User: The target is small ribosomal subunit protein uS9 from Exiguobacterium sp.

Target sequence: MADVRYYGTGRRKHSVARVHLVAGDGKVVVNGRDISEYFGHETLIMMAKSPLVLTETEGKYDVIVNVNGGGYTGQAGAIRHGVSRALLQADPEFRPSLKEKGFLTRDARMKERKKYGLKAARRAPQFSKR

Starting antibody Fv, numbered sequentially along each chain: VH: EVQLVQSGAEVKKPGESLKISCKGSGYDSSNYRIGWVRQMPGKGLEWMGMIHIGFGFIYYSEKFKVQVTISADKSISTAYLQWSSLKASDTAMYYCARSPQGRKGPFDYWGQGTLVTVSS VL: DIVMTQTPLSLSVTPGQPASISCRSSQSILRRSGSTSLHWYLQKPGQSPQLLIYEISNRASGVPDRFSGSGSGTDFTLKISRVEAEDVGVYYCMQYWIGQATFGQGTKVEIK

Folding the sequences together gives this model.
């Protein structure tokens, strides 16, 4: 019996989740506690589990998470992101589904620019002017 | 016991709207997927799409993606199949079926079917 | 778009004799994870379909052991070791992957 592990790091706001997927039957453990005990709120539990449900793998893997930083909502988002990245290690064919739902990106609302003119395109050039 | 009970037969005219239902009982519907399958008179089975009742994820066949809307009301364990404007070619038997949690696509329980007749 | 092709489309069998139904996919449906979501259904006359075999070879609850499934990649087979009168109906194979599923055209099995 191989002890197959897939790994992903997820981030949301100030939260960081380190996620391992191992062969199992859908148990989710967060910081040593069952996920329903850790979050206590169904919305957050569903957020964290949603990539497994989307990819129909909730009966195939156990999920082991170490998460820190931020509040519970940020932590649930970080877990969703980390689980999604770990699932890509398990099977790259999950990418279209995960990408469509936005599960492979951290919160894009965290912007680095404060303002400025409409400078192209991707990213504003360095402003050396003070 | 697991049961999927569908709404009754419908006789409609082209251009009318329709929403048919599939109510599950005997299991926790929030953990299951419900699929819709069409069978035109004298023809085989066609997969139309599927919805996860609890999470609300909806999957459509490309053929049916723009023809129907799949939805659910998890508070009453019911999935729906809906047309905004029926065509005569929509005349068929429509089945709902349950897919077990964590499995990819087997339909282990089926509804009795809803016959939809669209005629001018 | 994955096409599932069944052969034969119609089969007339003497009671007690074996029957074999083939289902072929237009491309491999073996997933990288090693799984294959290939299922078989029986629709008896006037009834809803019922699950017969799931994931190639697993019999659904209540299905007699005279039914067996096999295959891999693109070629799959349903076998009935001894056909009985209650086995009459249309047999369908189905493949599924997330957001995509297709049935074969069906194989009508009759007693001669």
């Amino acid at each position: 019996m191989a002890d197959v592990r897939y790994y992903g790091t997820g981030r949301r706001k100030h939260s960081v989740a380190r996620v391992h997927l191992v062969a199992g039957d859908g148990k989710v453990v967060v910081n040593g506690r069952d996920i329903s005990e850790y979050f206590g709120h169904e919305t957050l539990i569903m957020m964290a589990k949603s990539p497994l449900v989307l990819t129909e793998t909730e009966g195939k893997y156990d999920v082991i998470v170490n998460v820190n930083g931020g509040g519970y909502t940020g932590q649930a988002g970080a877990i969703r992101h980390g689980v999604s990245r770990a699932l890509l290690q398990a099977d790259p064919e999950f990418r279209p589904s995960l990408k469509e739902k936005g599960f492979l990106t951290r919160d894009a609302r965290m912007k680095e620019r404060k303002k400025y003119g409409l400078k192209a395109a991707r990213r504003a050039p360095q402003f050396s002017k003070r | 016991e697991v049961q999927l009970v569908q709404s009754g037969a419908e006789v409609k005219k082209p251009g009318e709207s329709l929403k048919i239902s599939c109510k599950g009982s005997g299991y926790d519907s929030s953990n299951y997927r419900i699929g819709w399958v069409r069978q035109m008179p004298g023809k085989g089975l066609e997969w139309m799409g599927m919805i996860h009742i609890g999470f609300g994820f909806i999957y459509y066949s490309e053929k049916f993606k723009v023809q129907v809307t799949i939805s659910a009301d998890k508070s009453i364990s019911t999935a729906y199949l809906q047309w905004s404007s029926l065509k005569a070619s929509d005349t068929a038997m429509y089945y709902c079926a349950r897919s077990p949690q964590g499995r990819k696509g087997p339909f282990d329980y089926w509804g009795q079917g809803t016959l939809v007749t669209v005629s001018s | 778009d994955i096409v599932m092709t069944q052969t034969p489309l119609s089969l007339s069998v003497t009671p007690g004799q074996p029957a074999s139904i083939s289902c072929r996919s237009s491309q491999s449906i073996l997933r990288r994870s090693g799984s294959t979501s290939l299922h078989w259904y029986l629709q008896k006359p006037g009834q809803s379909p019922q699950l017969l075999i799931y994931e190639i070879s697993n019999r659904a609850s209540g299905v007699p052991d005279r039914f067996s499934g096999s295959g891999s990649g693109t070629d799959f087979t349903l076998k009935i070791s001894r056909v009985e009168a209650e086995d009459v109906g249309v047999y369908y194979c189905m493949q599924y992957w997330i957001g995509q599923a297709t049935f074969g055209q069906g194989t009508k099995v009759e007693i001669k």

All structures and binding changes here are computed predictions, not laboratory measurements.

What do the heavy chain (HC) swaps Q101P and R103K do?

Advisor: HC Q101 rests against target E58, while HC R103 grazes target E56. The variant is predicted to bind better and becomes the parent, the design that further swaps build on. HC P101 still meets target E58, and HC K103 brushes target G24 and G59. Proline may stiffen the loop, but the contacts offer no clear explanation.

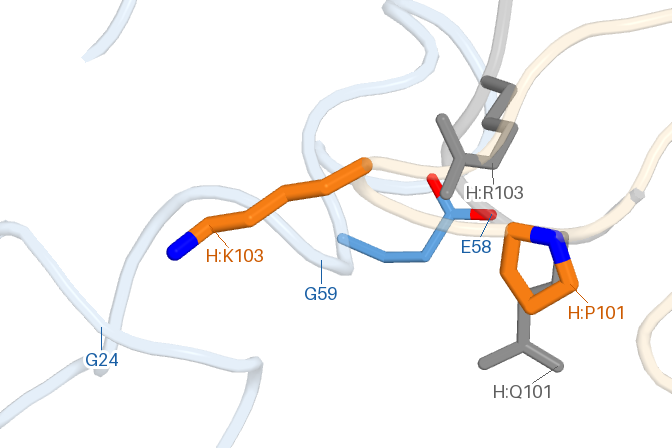
HC Q101P and R103K near target G24, E58 and G59, with old side chains gray, new ones orange and target residues blue. Only one of the repeated predictions is pictured each time, with dashes for its possible hydrogen bonds; a bond that most other predictions lack is treated as absent in the text.

User: What about HC H52R with the light chain (LC) swap G99K?

Advisor: HC H52 lies against target V53, and the LC G99 backbone hydrogen-bonds to target E56. Predicted binding is much weaker, so the parent stays. HC R52 and LC K99 form salt bridges with target E58 and E100, respectively, but the bond from HC Y59 to target L54 and the bridge from LC R31 to target E93 disappear. The new pairings may pull the interface out of register.

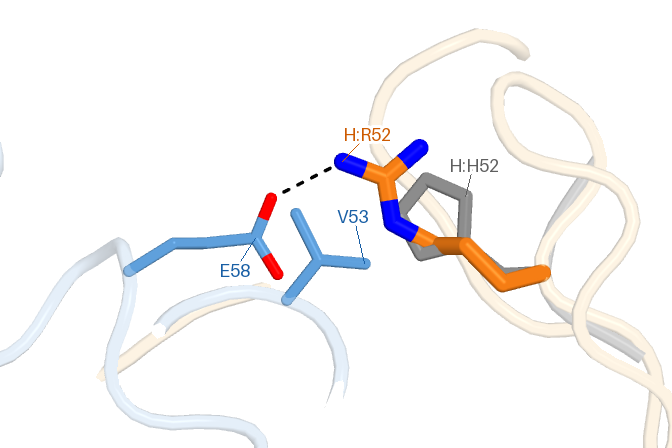
HC H52R beside target V53 and E58.

User: And HC F55W, Y59F and P101A with LC Y96R?

Advisor: HC F55 covers target M46, S50 and V53, and HC P101 meets target E58. HC Y59 hydrogen-bonds to the target L54 backbone, and LC Y96 to target E56. This is a far poorer predicted binder and is dropped. LC R96 gains a salt bridge to target E56, but HC F59 lacks the bonding hydroxyl, and HC W55 trades target S50 for K49. The missing bond or the bulkier ring could be responsible.

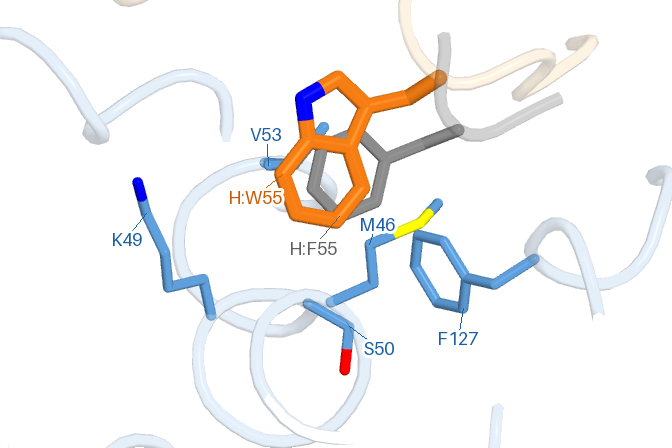
HC F55W with target M46, K49, S50, V53 and F127.

User: How do HC H52I, F55M, F57S and P101N fare?

Advisor: HC H52, F55 and F57 surround target V53, with HC F57 also reaching target L54, K101 and F103. HC P101 contacts target E58. The swaps are expected to reduce affinity sharply, and the parent stands. No reliable bound arrangement emerges, plausibly because three rings are taken off a largely nonpolar patch.

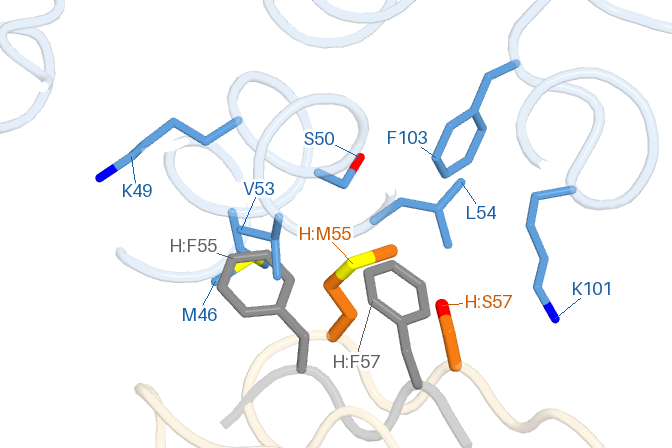
HC F55M and F57S with target M46, K49, S50, V53, L54, K101 and F103.

User: Suppose HC F55M and F57S come with LC S33F and Y96N instead?

Advisor: The HC phenylalanines cover that same patch, LC S33 grazes target A90, and LC Y96 bonds to target E56. This variant is predicted to bind far worse and is set aside. Its placement is uncertain, though the shared swaps again suggest that aromatic packing matters.

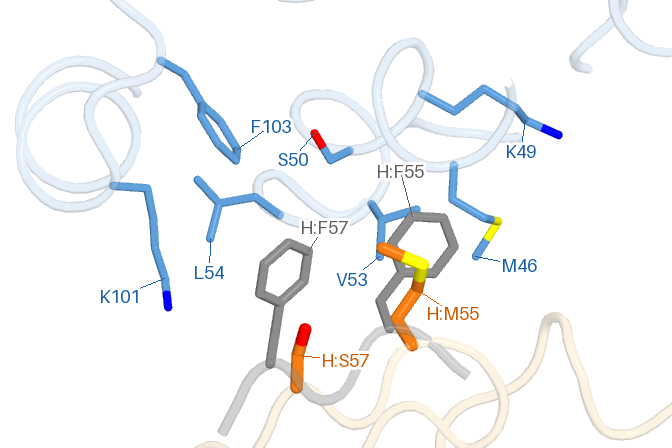
HC F55M and F57S amid target M46, K49, S50, V53, L54, K101 and F103.

User: What happens with HC F55Y and K104S plus LC R32S and Y96R?

Advisor: HC F55 sits on target M46, S50 and V53, while HC K104 has no stable partner. LC R32 leans on target P92, and LC Y96 bonds to target E56. Predicted binding is stronger, making this the parent. HC Y55 preserves the ring's contacts, LC R96 forms a salt bridge with target E56, and hydrogen bonds appear elsewhere to target V53, E58 and E93. Pairing the charge while keeping the aromatic contacts may help, though no swap is tested alone.

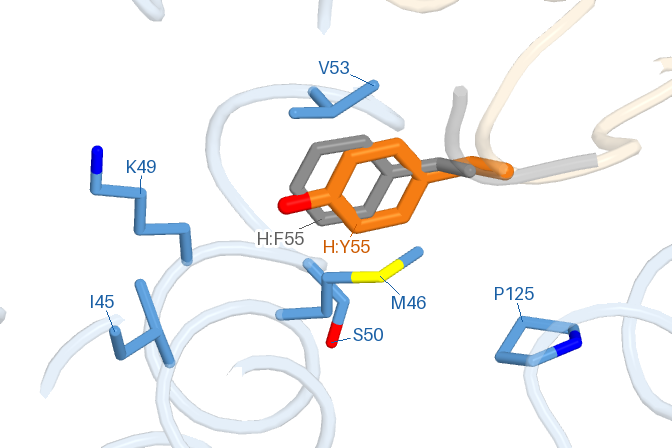
HC F55Y with target I45, M46, K49, S50, V53 and P125.

User: And a trial of HC G105L with LC I98L?

Advisor: HC G105 makes no lasting contact, and LC I98 touches target E93 and F94. The result is a better predicted binder, and both swaps carry forward. HC L105 settles against target E56, LC L98 adds target T55, and LC S32 and S33 engage target Y61. The leucines probably fill gaps at the interface.

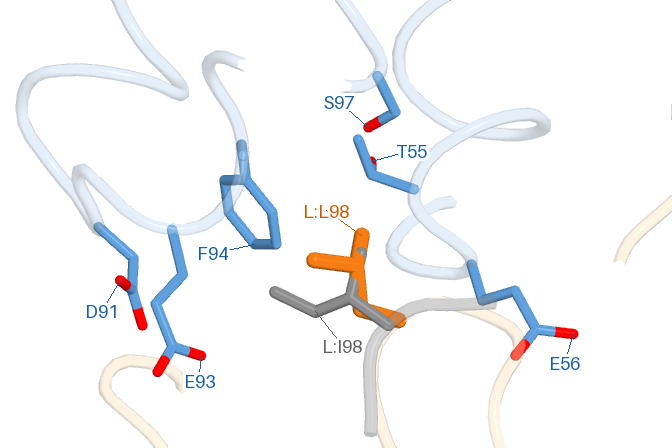
LC I98L with target T55, E56, D91, E93, F94 and S97.

User: What do HC G54P and Y55M do?

Advisor: HC G54 skims target M46. HC Y55 bonds to that residue's backbone and covers target M46, S50 and V53. The pair is expected to reduce affinity and is not kept. HC M55 retains the packing but loses the hydrogen bond, which may explain the decline, although proline could also strain the loop.

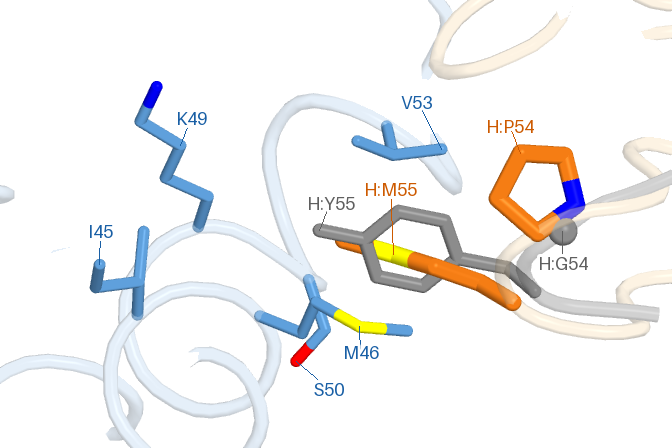
HC G54P and Y55M with target I45, M46, K49, S50 and V53.

User: How about HC R33N and F57S with LC S32G and G99D?

Advisor: HC R33 bridges to target E56 and E58 and bonds to the target V53 backbone, while HC F57 covers the nonpolar patch. LC S32 and G99 bond to target Y61 and E56, respectively. Predicted binding is far weaker, leaving the parent unchanged. There is no dependable pose to read, but removing a positive charge and adding a negative one near two glutamates is probably unfavorable.

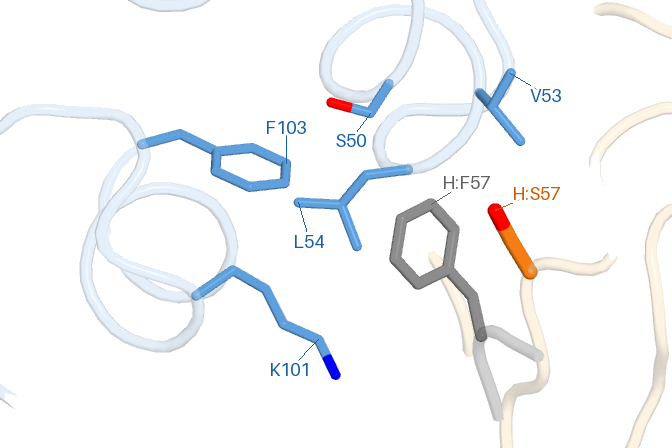
HC F57S with target S50, V53, L54, K101 and F103.

User: And HC R33N, Y55W, G102H and K103H?

Advisor: HC R33 pairs with those glutamates, HC Y55 lies along the helix at target M46, and HC G102 and K103 lightly touch target G59. This is a much poorer predicted binder, so it is discarded. It cannot be placed with confidence; lost salt bridges and an oversized ring are possible causes.

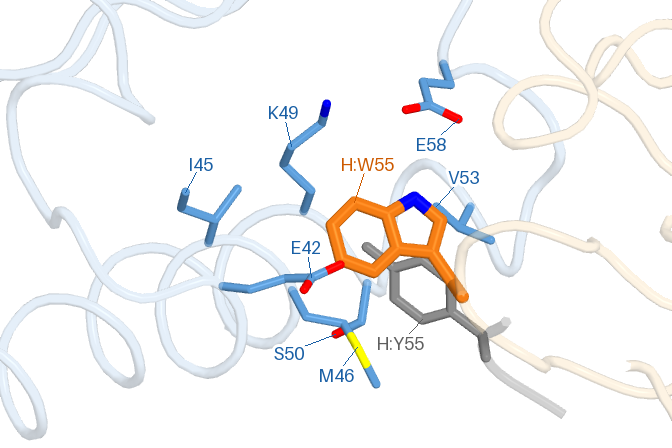
HC Y55W with target E42, I45, M46, K49, S50, V53 and E58.

User: What follows from HC G102L with LC S33G, S37F and G99L?

Advisor: HC G102 grazes target G59, and LC S33 rests on target K60 and Y61. LC S37 bonds to target K60, and LC G99 to target E56. The variant is predicted to bind worse, and the parent remains. LC L99 presses on target T55 and E56 without the backbone bond, the binder shifts, and LC G33 and F37 have no steady partners. The added packing apparently cannot replace the polar contacts.

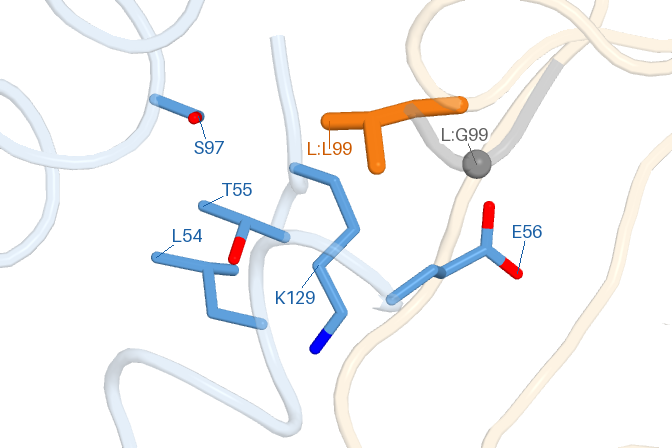
LC G99L with target L54, T55, E56, S97 and K129.

User: What about LC S32W and S35G?

Advisor: These serines hydrogen-bond to target Y61 and K60, respectively. Predicted binding is essentially unchanged, so the parent is retained. LC W32 lies against target Y61 and F94, perhaps offsetting the loss of both bonds and of another between LC S37 and target K60.

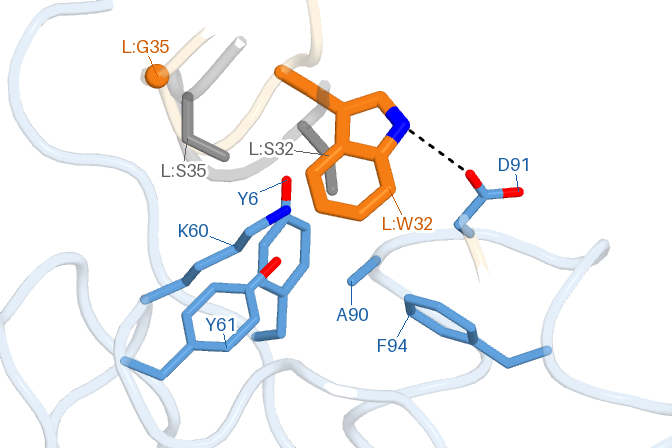
LC S32W and S35G with target Y6, K60, Y61, A90, D91 and F94.

User: How does HC R33M with G102A compare?

Advisor: HC R33 engages target V53, E56 and E58, whereas HC G102 only brushes target G59. These swaps are expected to reduce affinity and are dropped. HC M33 scarcely reaches target E56, and HC Y59 loses its bond to target V53. Methionine offers length without charge, which likely suits this acidic loop poorly.

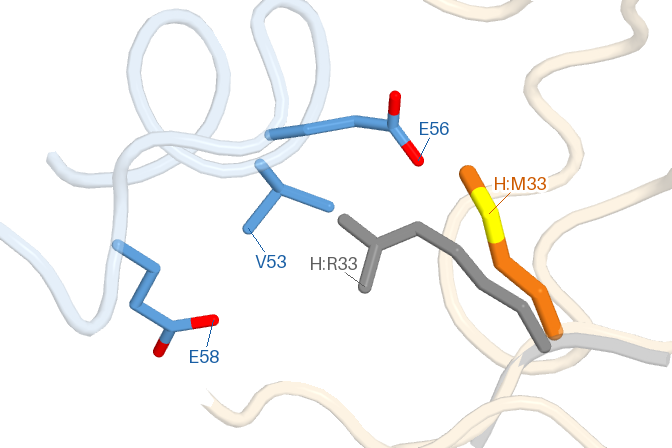
HC R33M beside target V53, E56 and E58.

User: And LC S37D with the reversal LC R96Y?

Advisor: LC S37 bonds to target K60, and LC R96 pairs with target E56. This is a poorer predicted binder than the parent, which stays. LC Y96 replaces the salt bridge with a hydrogen bond and packing, while LC D37 hardly touches target K60 despite their opposite charges. Either change could contribute.

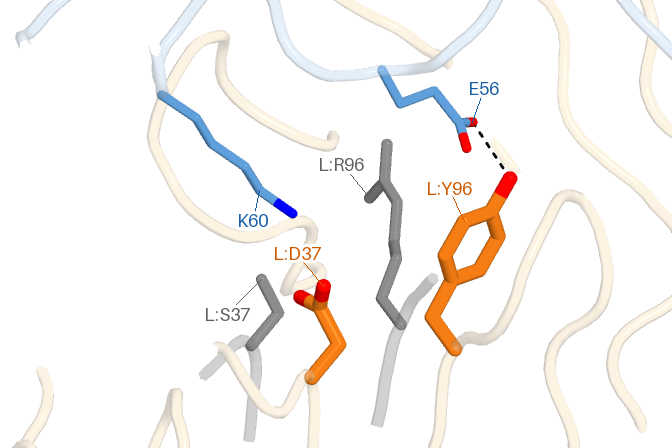
LC R96Y and S37D with target E56 and K60.

User: What if LC R96Y comes with HC K103Y?

Advisor: LC R96 bridges to target E56, and HC K103 skims target G24, G59 and K60. The combination is predicted to bind much worse and is not adopted. HC Y103 leans on target K60, but the salt bridge goes, as do the bonds from HC Y55 and Y59 to the backbone of target M46 and V53. Both reversals suggest a preference for LC R96, though neither isolates it.

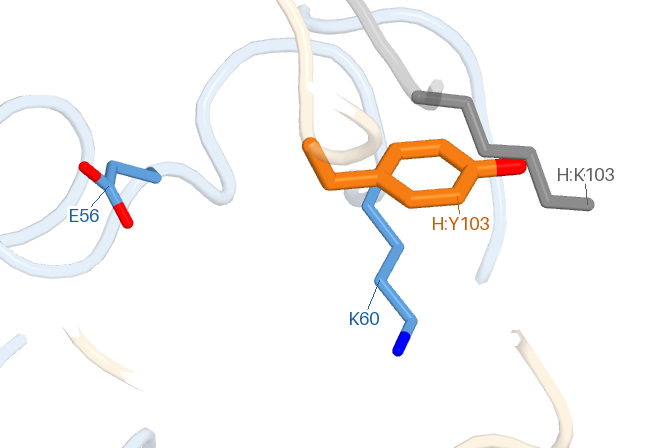
HC K103Y with target E56 and K60, the old binder overlaid on the new pose.

User: What do LC S35R and G99Y do?

Advisor: LC S35 bonds to target K60, and the LC G99 backbone to target E56. Predicted binding is weaker, so neither swap is kept. LC Y99 gains contacts with target T55 and S97 but gives up the backbone bond, and LC R35 puts a positive charge beside target K60. Repulsion and crowding are plausible causes.

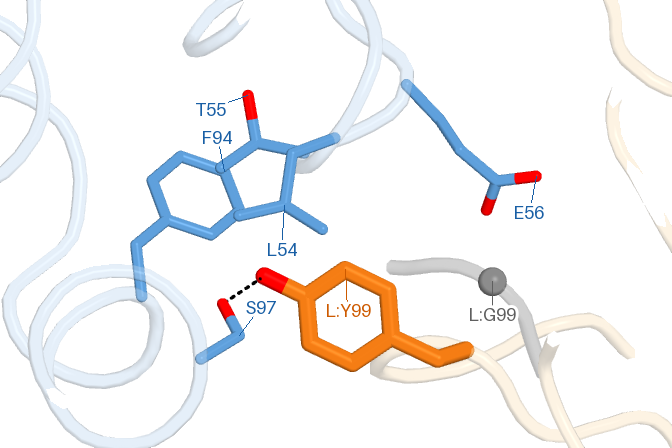
LC G99Y with target L54, T55, E56, F94 and S97.

User: Which design is best overall, and what does this target want?

Advisor: The parent from the seventh trial leads and is predicted to bind far better than the start. It carries HC F55Y, Q101P, R103K, K104S and G105L, with LC R32S, Y96R and I98L.

Its sequence: VH: EVQLVQSGAEVKKPGESLKISCKGSGYDSSNYRIGWVRQMPGKGLEWMGMIHIGYGFIYYSEKFKVQVTISADKSISTAYLQWSSLKASDTAMYYCARSPPGKSLPFDYWGQGTLVTVSS VL: DIVMTQTPLSLSVTPGQPASISCRSSQSILRSSGSTSLHWYLQKPGQSPQLLIYEISNRASGVPDRFSGSGSGTDFTLKISRVEAEDVGVYYCMQRWLGQATFGQGTKVEIK

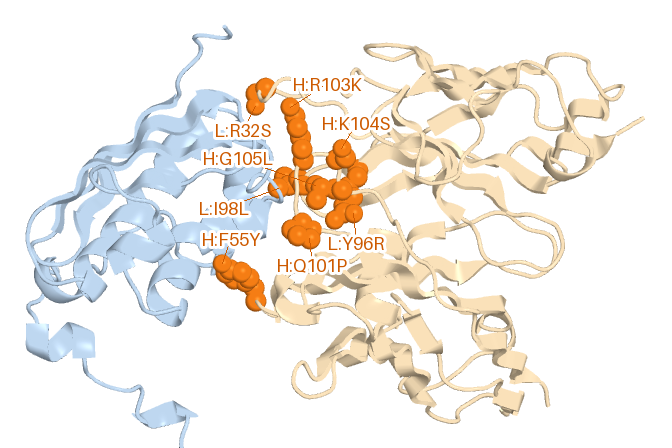
The final complex, with the target pale blue, the binder pale orange and side chains that differ from the start as orange spheres.

Because swaps always come in groups, preferences at single positions are inferences. The predictions favor rings at HC 52, 55 and 57 around target V53, with tyrosines at HC 55 and 59 bonding to the target backbone. They favor arginines at HC 33 and LC 96 facing the acidic loop around target E56, and leucines at HC 105 and LC 98 packing nearby. Serines at LC 35 and 37 suit target K60, LC W97 meets target E93 and F94, and LC 32 appears to tolerate tryptophan.

They disfavor serine at HC 57, tryptophan or methionine at HC 55, neutral replacements for either arginine, added positive charge beside target K60, and larger residues in place of LC G99. A new salt bridge or extra packing does not reliably improve predicted binding when existing hydrogen bonds are lost.